Q: The target is a DUF2750 domain-containing protein from Pseudomonadota: MTSQSALSDNEEQNYELFLQQVQASGQVWGLHGKEGWALCESIEFEDTEVFPFWSQEDFAAAMCTEEWSIYEPKAISLEDFLTEWLPGIHEDDALVGPNWDTELTGLEIEPADLAKALAPDA

The starting antibody Fv, numbered sequentially along each chain (H: heavy, L: light, target residues unprefixed), is: VH: QVQLVESGGGLVQPGRSLRLSCAASGFTFDKYSMHWVRQVPGKGLEWVSGINSLTLSTVYADFVKGRFTIARDNAKNSLFLQMNSLRAEDTALYYCAKEVYDLVRNRPEMDVWGQGTTVTVSS VL: AIQMTQSPSSLSASVGDRVTITCRTSQTDGYSLNWYQQKPGKAPKLLIYDASNLQSGVPSRFSGSGYGTDFTLTISSLQPEDFATYFCQQLYGLIAAFGQGTKVEIK

Backbone model:
Amino acid sequence: MTSQSALSDNEEQNYELFLQQVQASGQVWGLHGKEGWALCESIEFEDTEVFPFWSQEDFAAAMCTEEWSIYEPKAISLEDFLTEWLPGIHEDDALVGPNWDTELTGLEIEPADLAKALAPDA
Amino acid sequence: QVQLVESGGGLVQPGRSLRLSCAASGFTFDKYSMHWVRQVPGKGLEWVSGINSLTLSTVYADFVKGRFTIARDNAKNSLFLQMNSLRAEDTALYYCAKEVYDLVRNRPEMDVWGQGTTVTVSS
Amino acid sequence: AIQMTQSPSSLSASVGDRVTITCRTSQTDGYSLNWYQQKPGKAPKLLIYDASNLQSGVPSRFSGSGYGTDFTLTISSLQPEDFATYFCQQLYGLIAAFGQGTKVEIK
Repeated sequence: MTSQSALSDNEEQNYELFLQQVQASGQVWGLHGKEGWALCESIEFEDTEVFPFWSQEDFAAAMCTEEWSIYEPKAISLEDFLTEWLPGIHEDDALVGPNWDTELTGLEIEPADLAKALAPDA
Repeated sequence: QVQLVESGGGLVQPGRSLRLSCAASGFTFDKYSMHWVRQVPGKGLEWVSGINSLTLSTVYADFVKGRFTIARDNAKNSLFLQMNSLRAEDTALYYCAKEVYDLVRNRPEMDVWGQGTTVTVSS
Repeated sequence: AIQMTQSPSSLSASVGDRVTITCRTSQTDGYSLNWYQQKPGKAPKLLIYDASNLQSGVPSRFSGSGYGTDFTLTISSLQPEDFATYFCQQLYGLIAAFGQGTKVEIK
């Protein structure tokens, strides 16, 4: 079964897709459960958390297996993402993982850089 | 240790302008969204304006739109409020306040406030 | 615009009394409901964030509850230092509003 989502094994393409789809839809998808939101340790930086997000619900839903089966996709408006989430992640010296695949592979982006990319007029 | 100090208040005539400053210390200023809140002595608190830490987007209460401008200079750890076309009802004590965002609850609060600077608009 | 209504606007109480202040808001989801204490001549001080969480250093006699549009601040046993004005606040997306305040006075 092939997902129409078109997430690939190319991290740069998946990030570009995230930007495009989030700007078009006005929303971002995280994974939420009883214990809070899903996050990972950074592969690139010690003692650094990464908050993963997806540009489509089905991309996020594909992640809800095995140890992440306790999570569900939950939408965040782009306005809330820019005004509350990215500043909060920045406050914690954490990073964002946009459109990671089911192997948890993807880029780790600074909240400030992502904010600029999503809101170029700001 | 965390401190906000407002300045720039004073007595001005209606229709004139005034610029308030807020000097921040004891924390990494550019990480936090900031606000101006005012209070008429003996009365309640009235939110005036806010500015985002990352996007630098600004929002204003309806009663100040088009007259007041919030700005920040992260290099100088400073917040500003440019107040134009002042009116008698703008007379108040003006506070700056630091916002923090709790990622666990996805809810912000104003955890640190300055002591305020007084603006009096009178003929 | 967020509309917030606090009750009562003032109350008189004795040391040791249980005090309850309510806040009703027009905005429900996404907005943090916070409580602040302000003593005469001082800046407001955060007591409770997100309806029920005590700020660091706030005594356990303070508690908050509520959801949706109706929220409550409770002081379980009033102390001399608790005579102050209390404000509820909602804050989200850089937009804020305050209740009109509740003055707690010594009886």

A: All structures and binding effects discussed here come from computation, not measurement.

Q: Claim: H:Y101->E + L:L94->F binds better than the starting design. Agree or disagree?

A: Disagree; it is predicted to bind worse. H:Y101, in CDR-H3, lies against E84 and G88 on a target helix and makes a backbone hydrogen bond to E91, while L:L94 only grazes E84. The mutant has no reliable pose. Glutamate may be repelled by this acidic helix, but the phenylalanine could also be responsible.

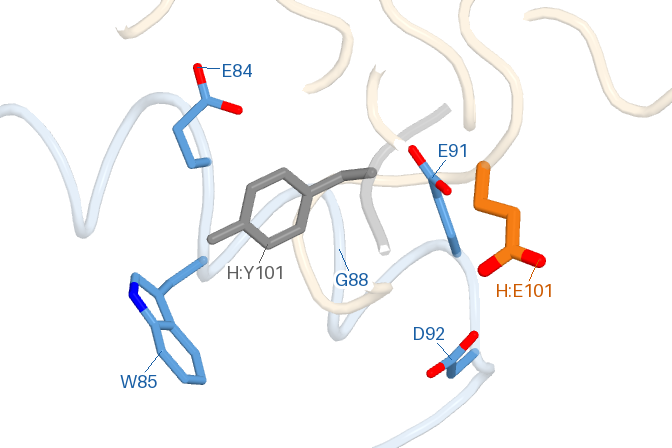
H:Y101->E, overlaid on the starting pose near E84, G88 and E91, with the old side chain gray, the new one orange and target residues blue. Throughout, dashed lines are the polar contacts of just the one model drawn; the description keeps to bonds found in a majority of the models.

Q: Were the binder to carry H:Y101->F + L:G93->T, how would it fare?

A: Better, by prediction, so this becomes the current lead. H:F101 keeps the tyrosine's contacts and adds W85, a natural partner for a nonpolar ring. L:T93, in CDR-L3, retains the backbone hydrogen bond to E84 and reaches E79. Elsewhere, H:N106 gains packing and a hydrogen bond with W37, and H:P108 meets E84. Either substitution could contribute.

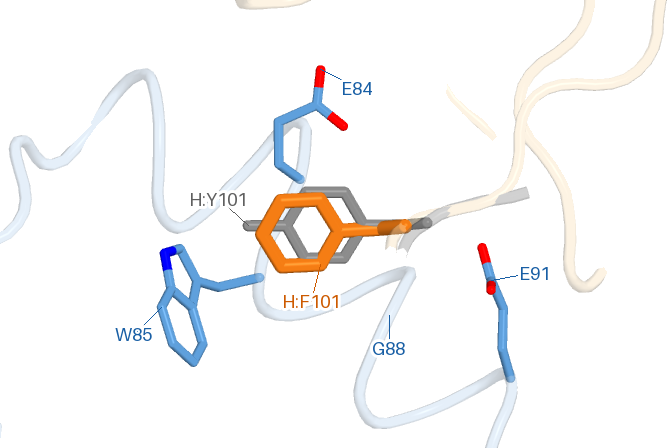
H:Y101->F beside E84, W85, G88 and E91.

Q: What's the verdict on H:N106->T + L:Y92->R?

A: Favourable: predicted binding improves, and both are carried forward. In CDR-H3, H:T106 still rests against W37 and W85, though the hydrogen bond to W37 goes. In CDR-L3, L:R92 replaces tyrosine's packing on D80 with a salt bridge. Pairing opposite charges plausibly helps, but the two effects are not separated.

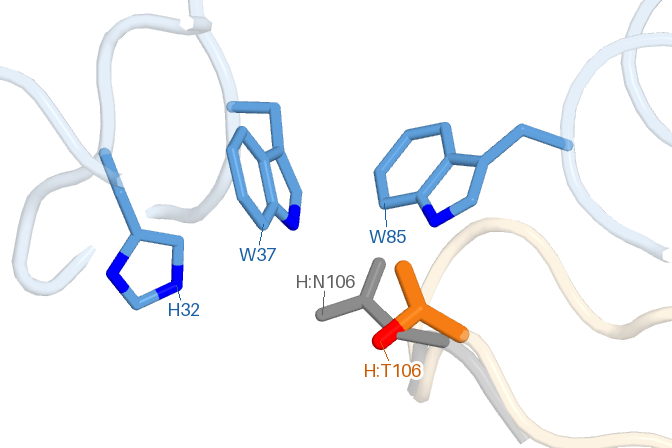
H:N106->T beside W37 and W85.

Q: If the binder carried H:L54->F, would binding get stronger?

A: No, it is predicted to weaken sharply. H:L54, in CDR-H2, nestles among L86, P87, H90, P111, A112 and A115, between two helical stretches. With phenylalanine, no dependable pose emerges. A rigid ring may be too bulky for this largely nonpolar pocket.

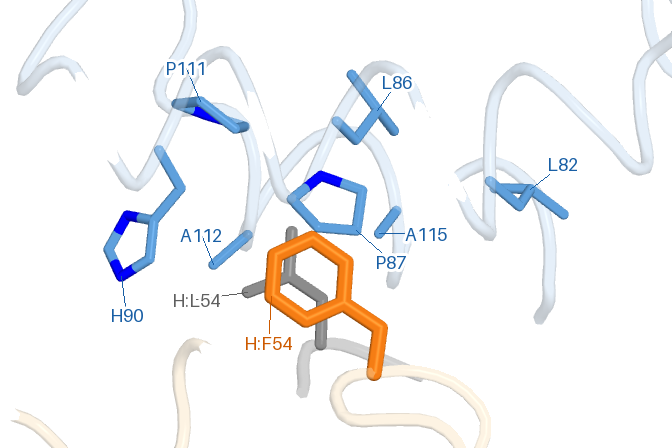
H:L54->F among L86, P87, H90, P111, A112 and A115.

Q: Claim: H:L103->M improves on the current lead. Agree or disagree?

A: Agree, it is predicted to bind better and takes over as the current lead. This CDR-H3 residue keeps F51, G88 and I89 while trading contact with D92 for W85. Flexible methionine probably settles more comfortably against the aromatic rings. Hydrogen bonds also form from H:T106 to W37 and from the L:L94 backbone to E84.

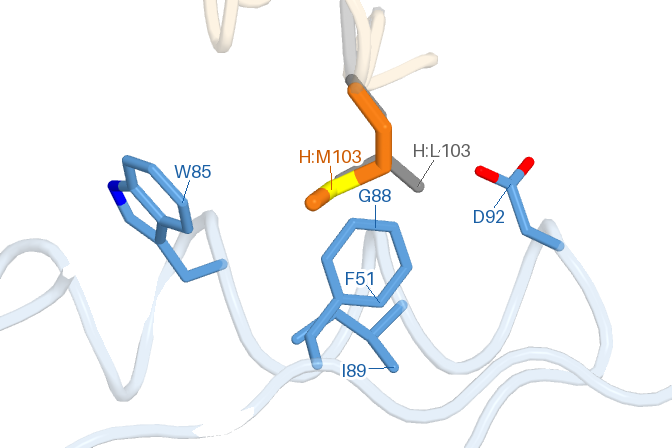
H:L103->M among F51, W85, G88, I89 and D92.

Q: How would the binder fare with H:S33->N?

A: It is expected to beat the current lead, so the substitution stays. Serine, in CDR-H1, hardly reaches T83; the longer asparagine hydrogen-bonds to its backbone and leans on P87. H:K31 gains contact with E91, and H:T55 with A115. Those additions seem to outweigh losing the two hydrogen bonds just gained and the one from H:N52 to the T83 backbone.

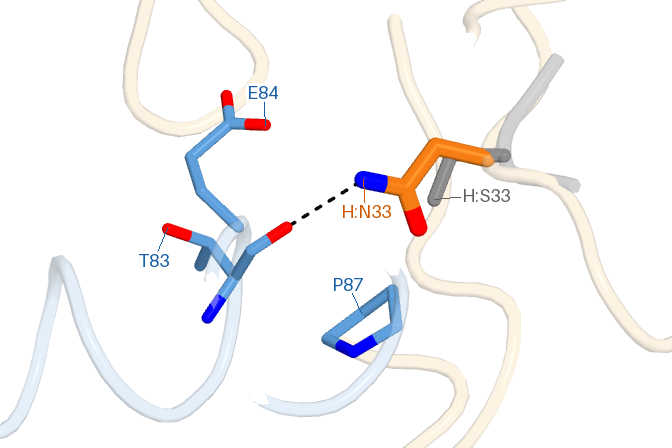
H:S33->N near T83, E84 and P87.

Q: What's the verdict on H:F101->D?

A: Unfavourable, with much weaker predicted binding. The backbone hydrogen bond to E91 survives, but the ring's packing against E84, W85 and G88 disappears, and H:T55 leaves A115. Aspartate also puts a negative charge near E84, so repulsion probably compounds the lost packing.

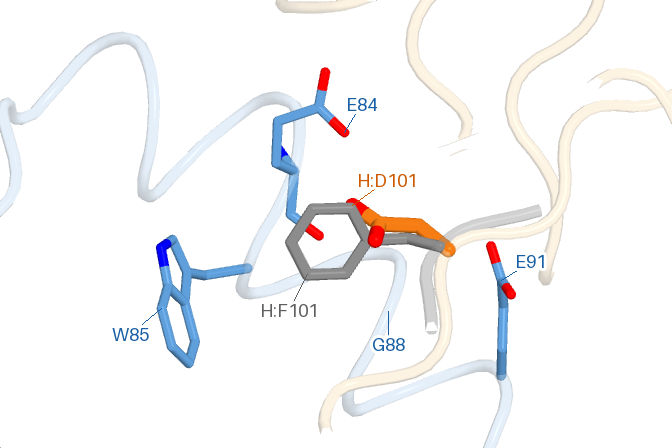
H:F101->D beside E84, W85, G88 and E91.

Q: Would H:N52->G + H:P108->D make binding stronger?

A: No, it is predicted to become far weaker, with no trustworthy pose. In the current lead, H:N52 in CDR-H2 hydrogen-bonds to the L82 backbone, and H:P108 in CDR-H3 rests on E84. Glycine has no side chain for that bond, aspartate could repel E84, and both might loosen their loops.

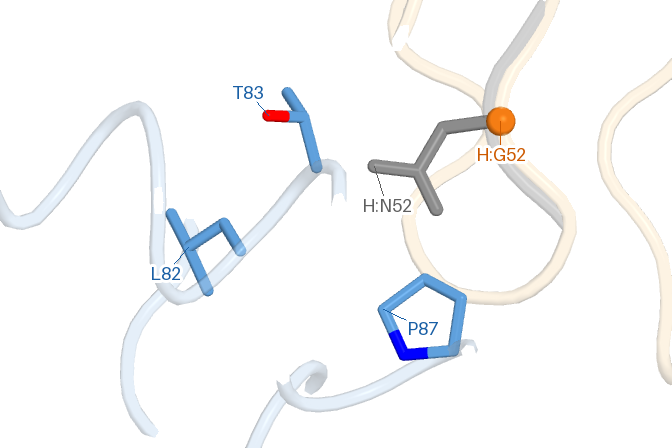
H:N52->G, overlaid on the current lead's pose near L82, T83 and P87.

Q: Claim: H:N33->T + H:T55->F is a better binder than the current lead. Agree or disagree?

A: Disagree; predicted binding is much worse. H:F55, in CDR-H2, extends from A115 to K116 and A122, but H:T33 gives up the T83 backbone hydrogen bond and the P87 contact. H:L54 also loses P111, and H:P108 loses E84. Threonine may be too short, or the new ring may shift the binder.

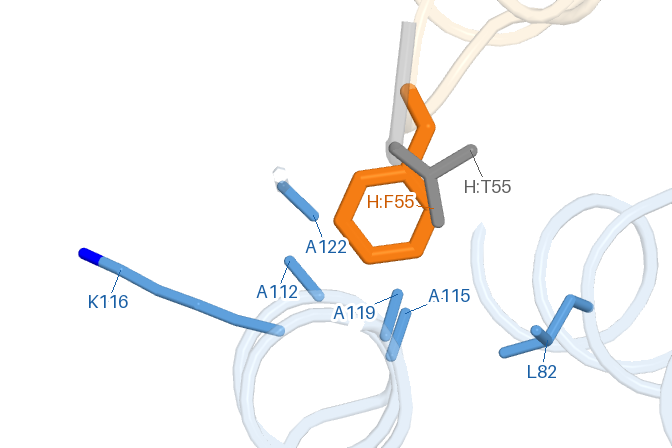
H:T55->F near A112, A115, K116 and A122.

Q: Were the binder to carry H:L54->T, how would it compare?

A: Far worse than the current lead, the predictions say. Of leucine's pocket partners, threonine retains only A112, and a regained backbone hydrogen bond from L:L94 to E84 does not compensate. This smaller, more polar side chain apparently leaves the pocket underfilled.

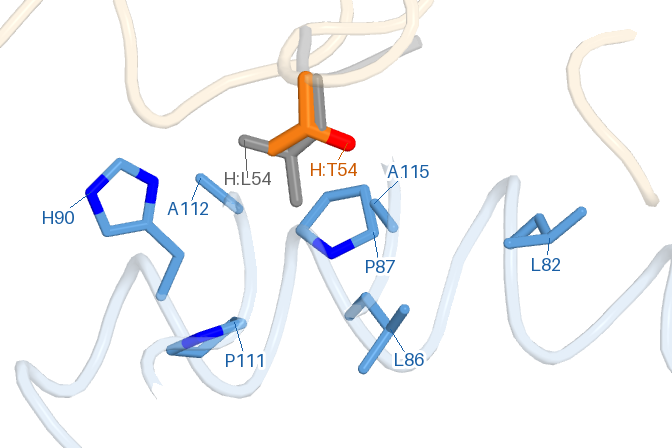
H:L54->T among L86, P87, H90, P111, A112 and A115.

Q: What's the verdict on H:F101->Y?

A: Unfavourable: modelled binding weakens. Restoring tyrosine preserves phenylalanine's contacts and even adds a hydrogen bond to W85, so the contacts don't explain the decline. Perhaps stripping water from the hydroxyl costs more than that bond returns.

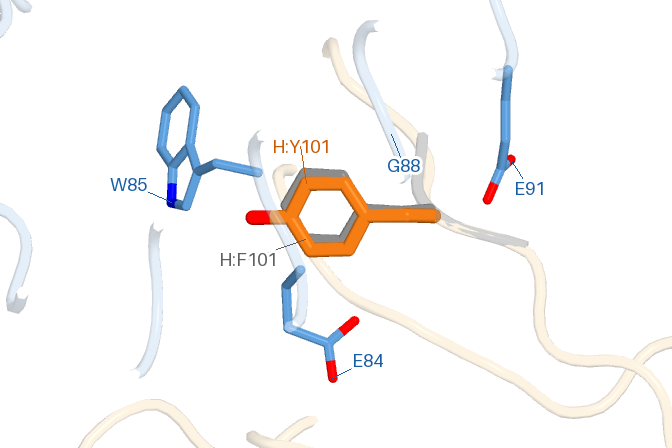
H:F101->Y beside E84, W85, G88 and E91.

Q: If the binder carried H:N33->D + L:R92->Y, would it bind more tightly?

A: No, a large drop is predicted. H:D33 still touches P87, but loses the T83 backbone hydrogen bond and sits near the like-charged E84. L:Y92 exchanges the D80 salt bridge for a hydrogen bond and packing on D80 and E84. H:T55 moves from A115 to L82, while L:T93 and L:L94 lose E79 and T83, respectively. Both substitutions make the binder more negative, which probably suits this acidic helix poorly.

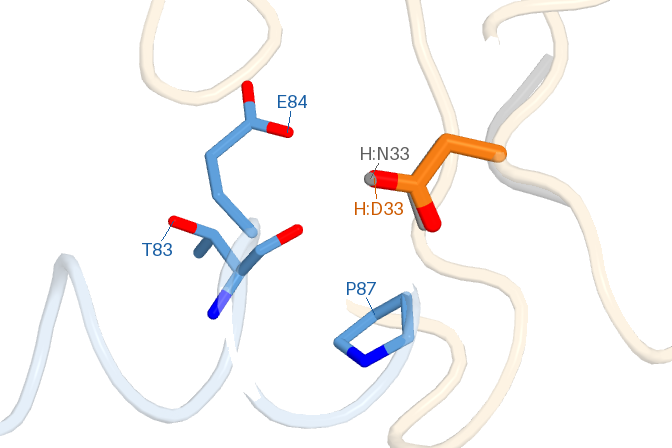
H:N33->D near T83, E84 and P87.

Q: Claim: H:D30->W outdoes the current lead. Agree or disagree?

A: Disagree; predicted binding is about equal, and the current lead stands. Aspartate in CDR-H1 only brushes H90, whereas tryptophan lies against it. The position may be too peripheral for that extra contact to matter.

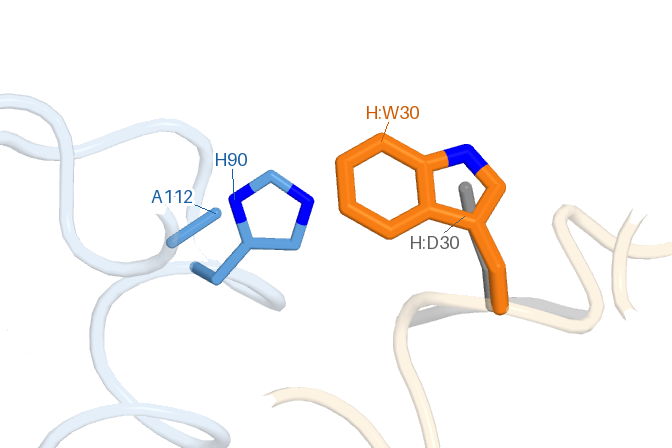
H:D30->W near H90 and A112.

Q: How would H:L54->M + H:T106->I fare?

A: Much worse, by prediction. H:M54 touches the same pocket residues as leucine, H:I106 keeps W37 and W85, and the L:L94 backbone hydrogen bond to E84 returns. These contacts leave the drop unexplained, and neither substitution can be singled out.

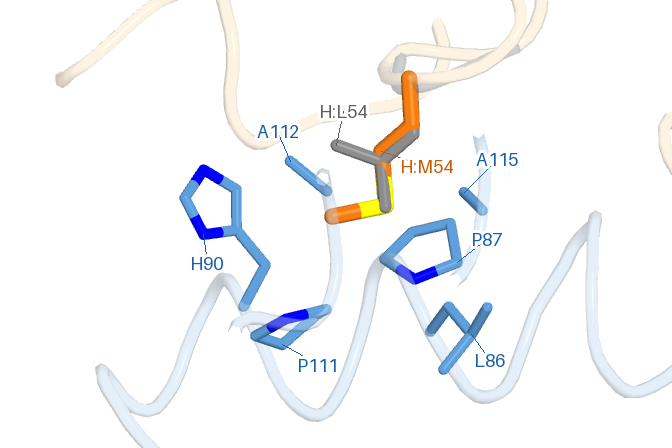
H:L54->M among L86, P87, H90, P111, A112 and A115.

Q: Which design comes out best overall?

A: The one carrying H:S33->N + H:Y101->F + H:L103->M + H:N106->T + L:Y92->R + L:G93->T. It is predicted to bind far better than the start, with a confidently modelled interface.

Its sequence is: VH: QVQLVESGGGLVQPGRSLRLSCAASGFTFDKYNMHWVRQVPGKGLEWVSGINSLTLSTVYADFVKGRFTIARDNAKNSLFLQMNSLRAEDTALYYCAKEVFDMVRTRPEMDVWGQGTTVTVSS VL: AIQMTQSPSSLSASVGDRVTITCRTSQTDGYSLNWYQQKPGKAPKLLIYDASNLQSGVPSRFSGSGYGTDFTLTISSLQPEDFATYFCQQLRTLIAAFGQGTKVEIK

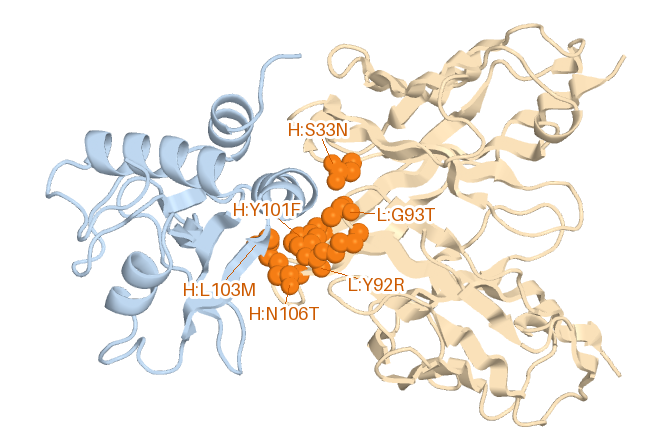
The final complex, with the target pale blue, the binder pale orange and side chains that differ from the start as orange spheres.

Q: What does this target want from a binder?

A: The predictions favour well-fitted nonpolar side chains along the helix from E79 to D92: leucine at H:54 in the pocket by L86 and P111, phenylalanine at H:101 against W85 and G88, and methionine at H:103 against F51 and I89. Asparagine at H:33 supplies a hydrogen bond to the target backbone.

The best model also has salt bridges from L:R92 to D80 and H:K31 to D93, a backbone contact from H:N52, and threonines at H:106 and L:93, though none of these is tested alone.

The predictions argue against acidic side chains near E84, a hydroxyl on the H:101 ring, and bulkier or smaller polar replacements for H:L54. Extra contacts alone do not ensure better predicted binding.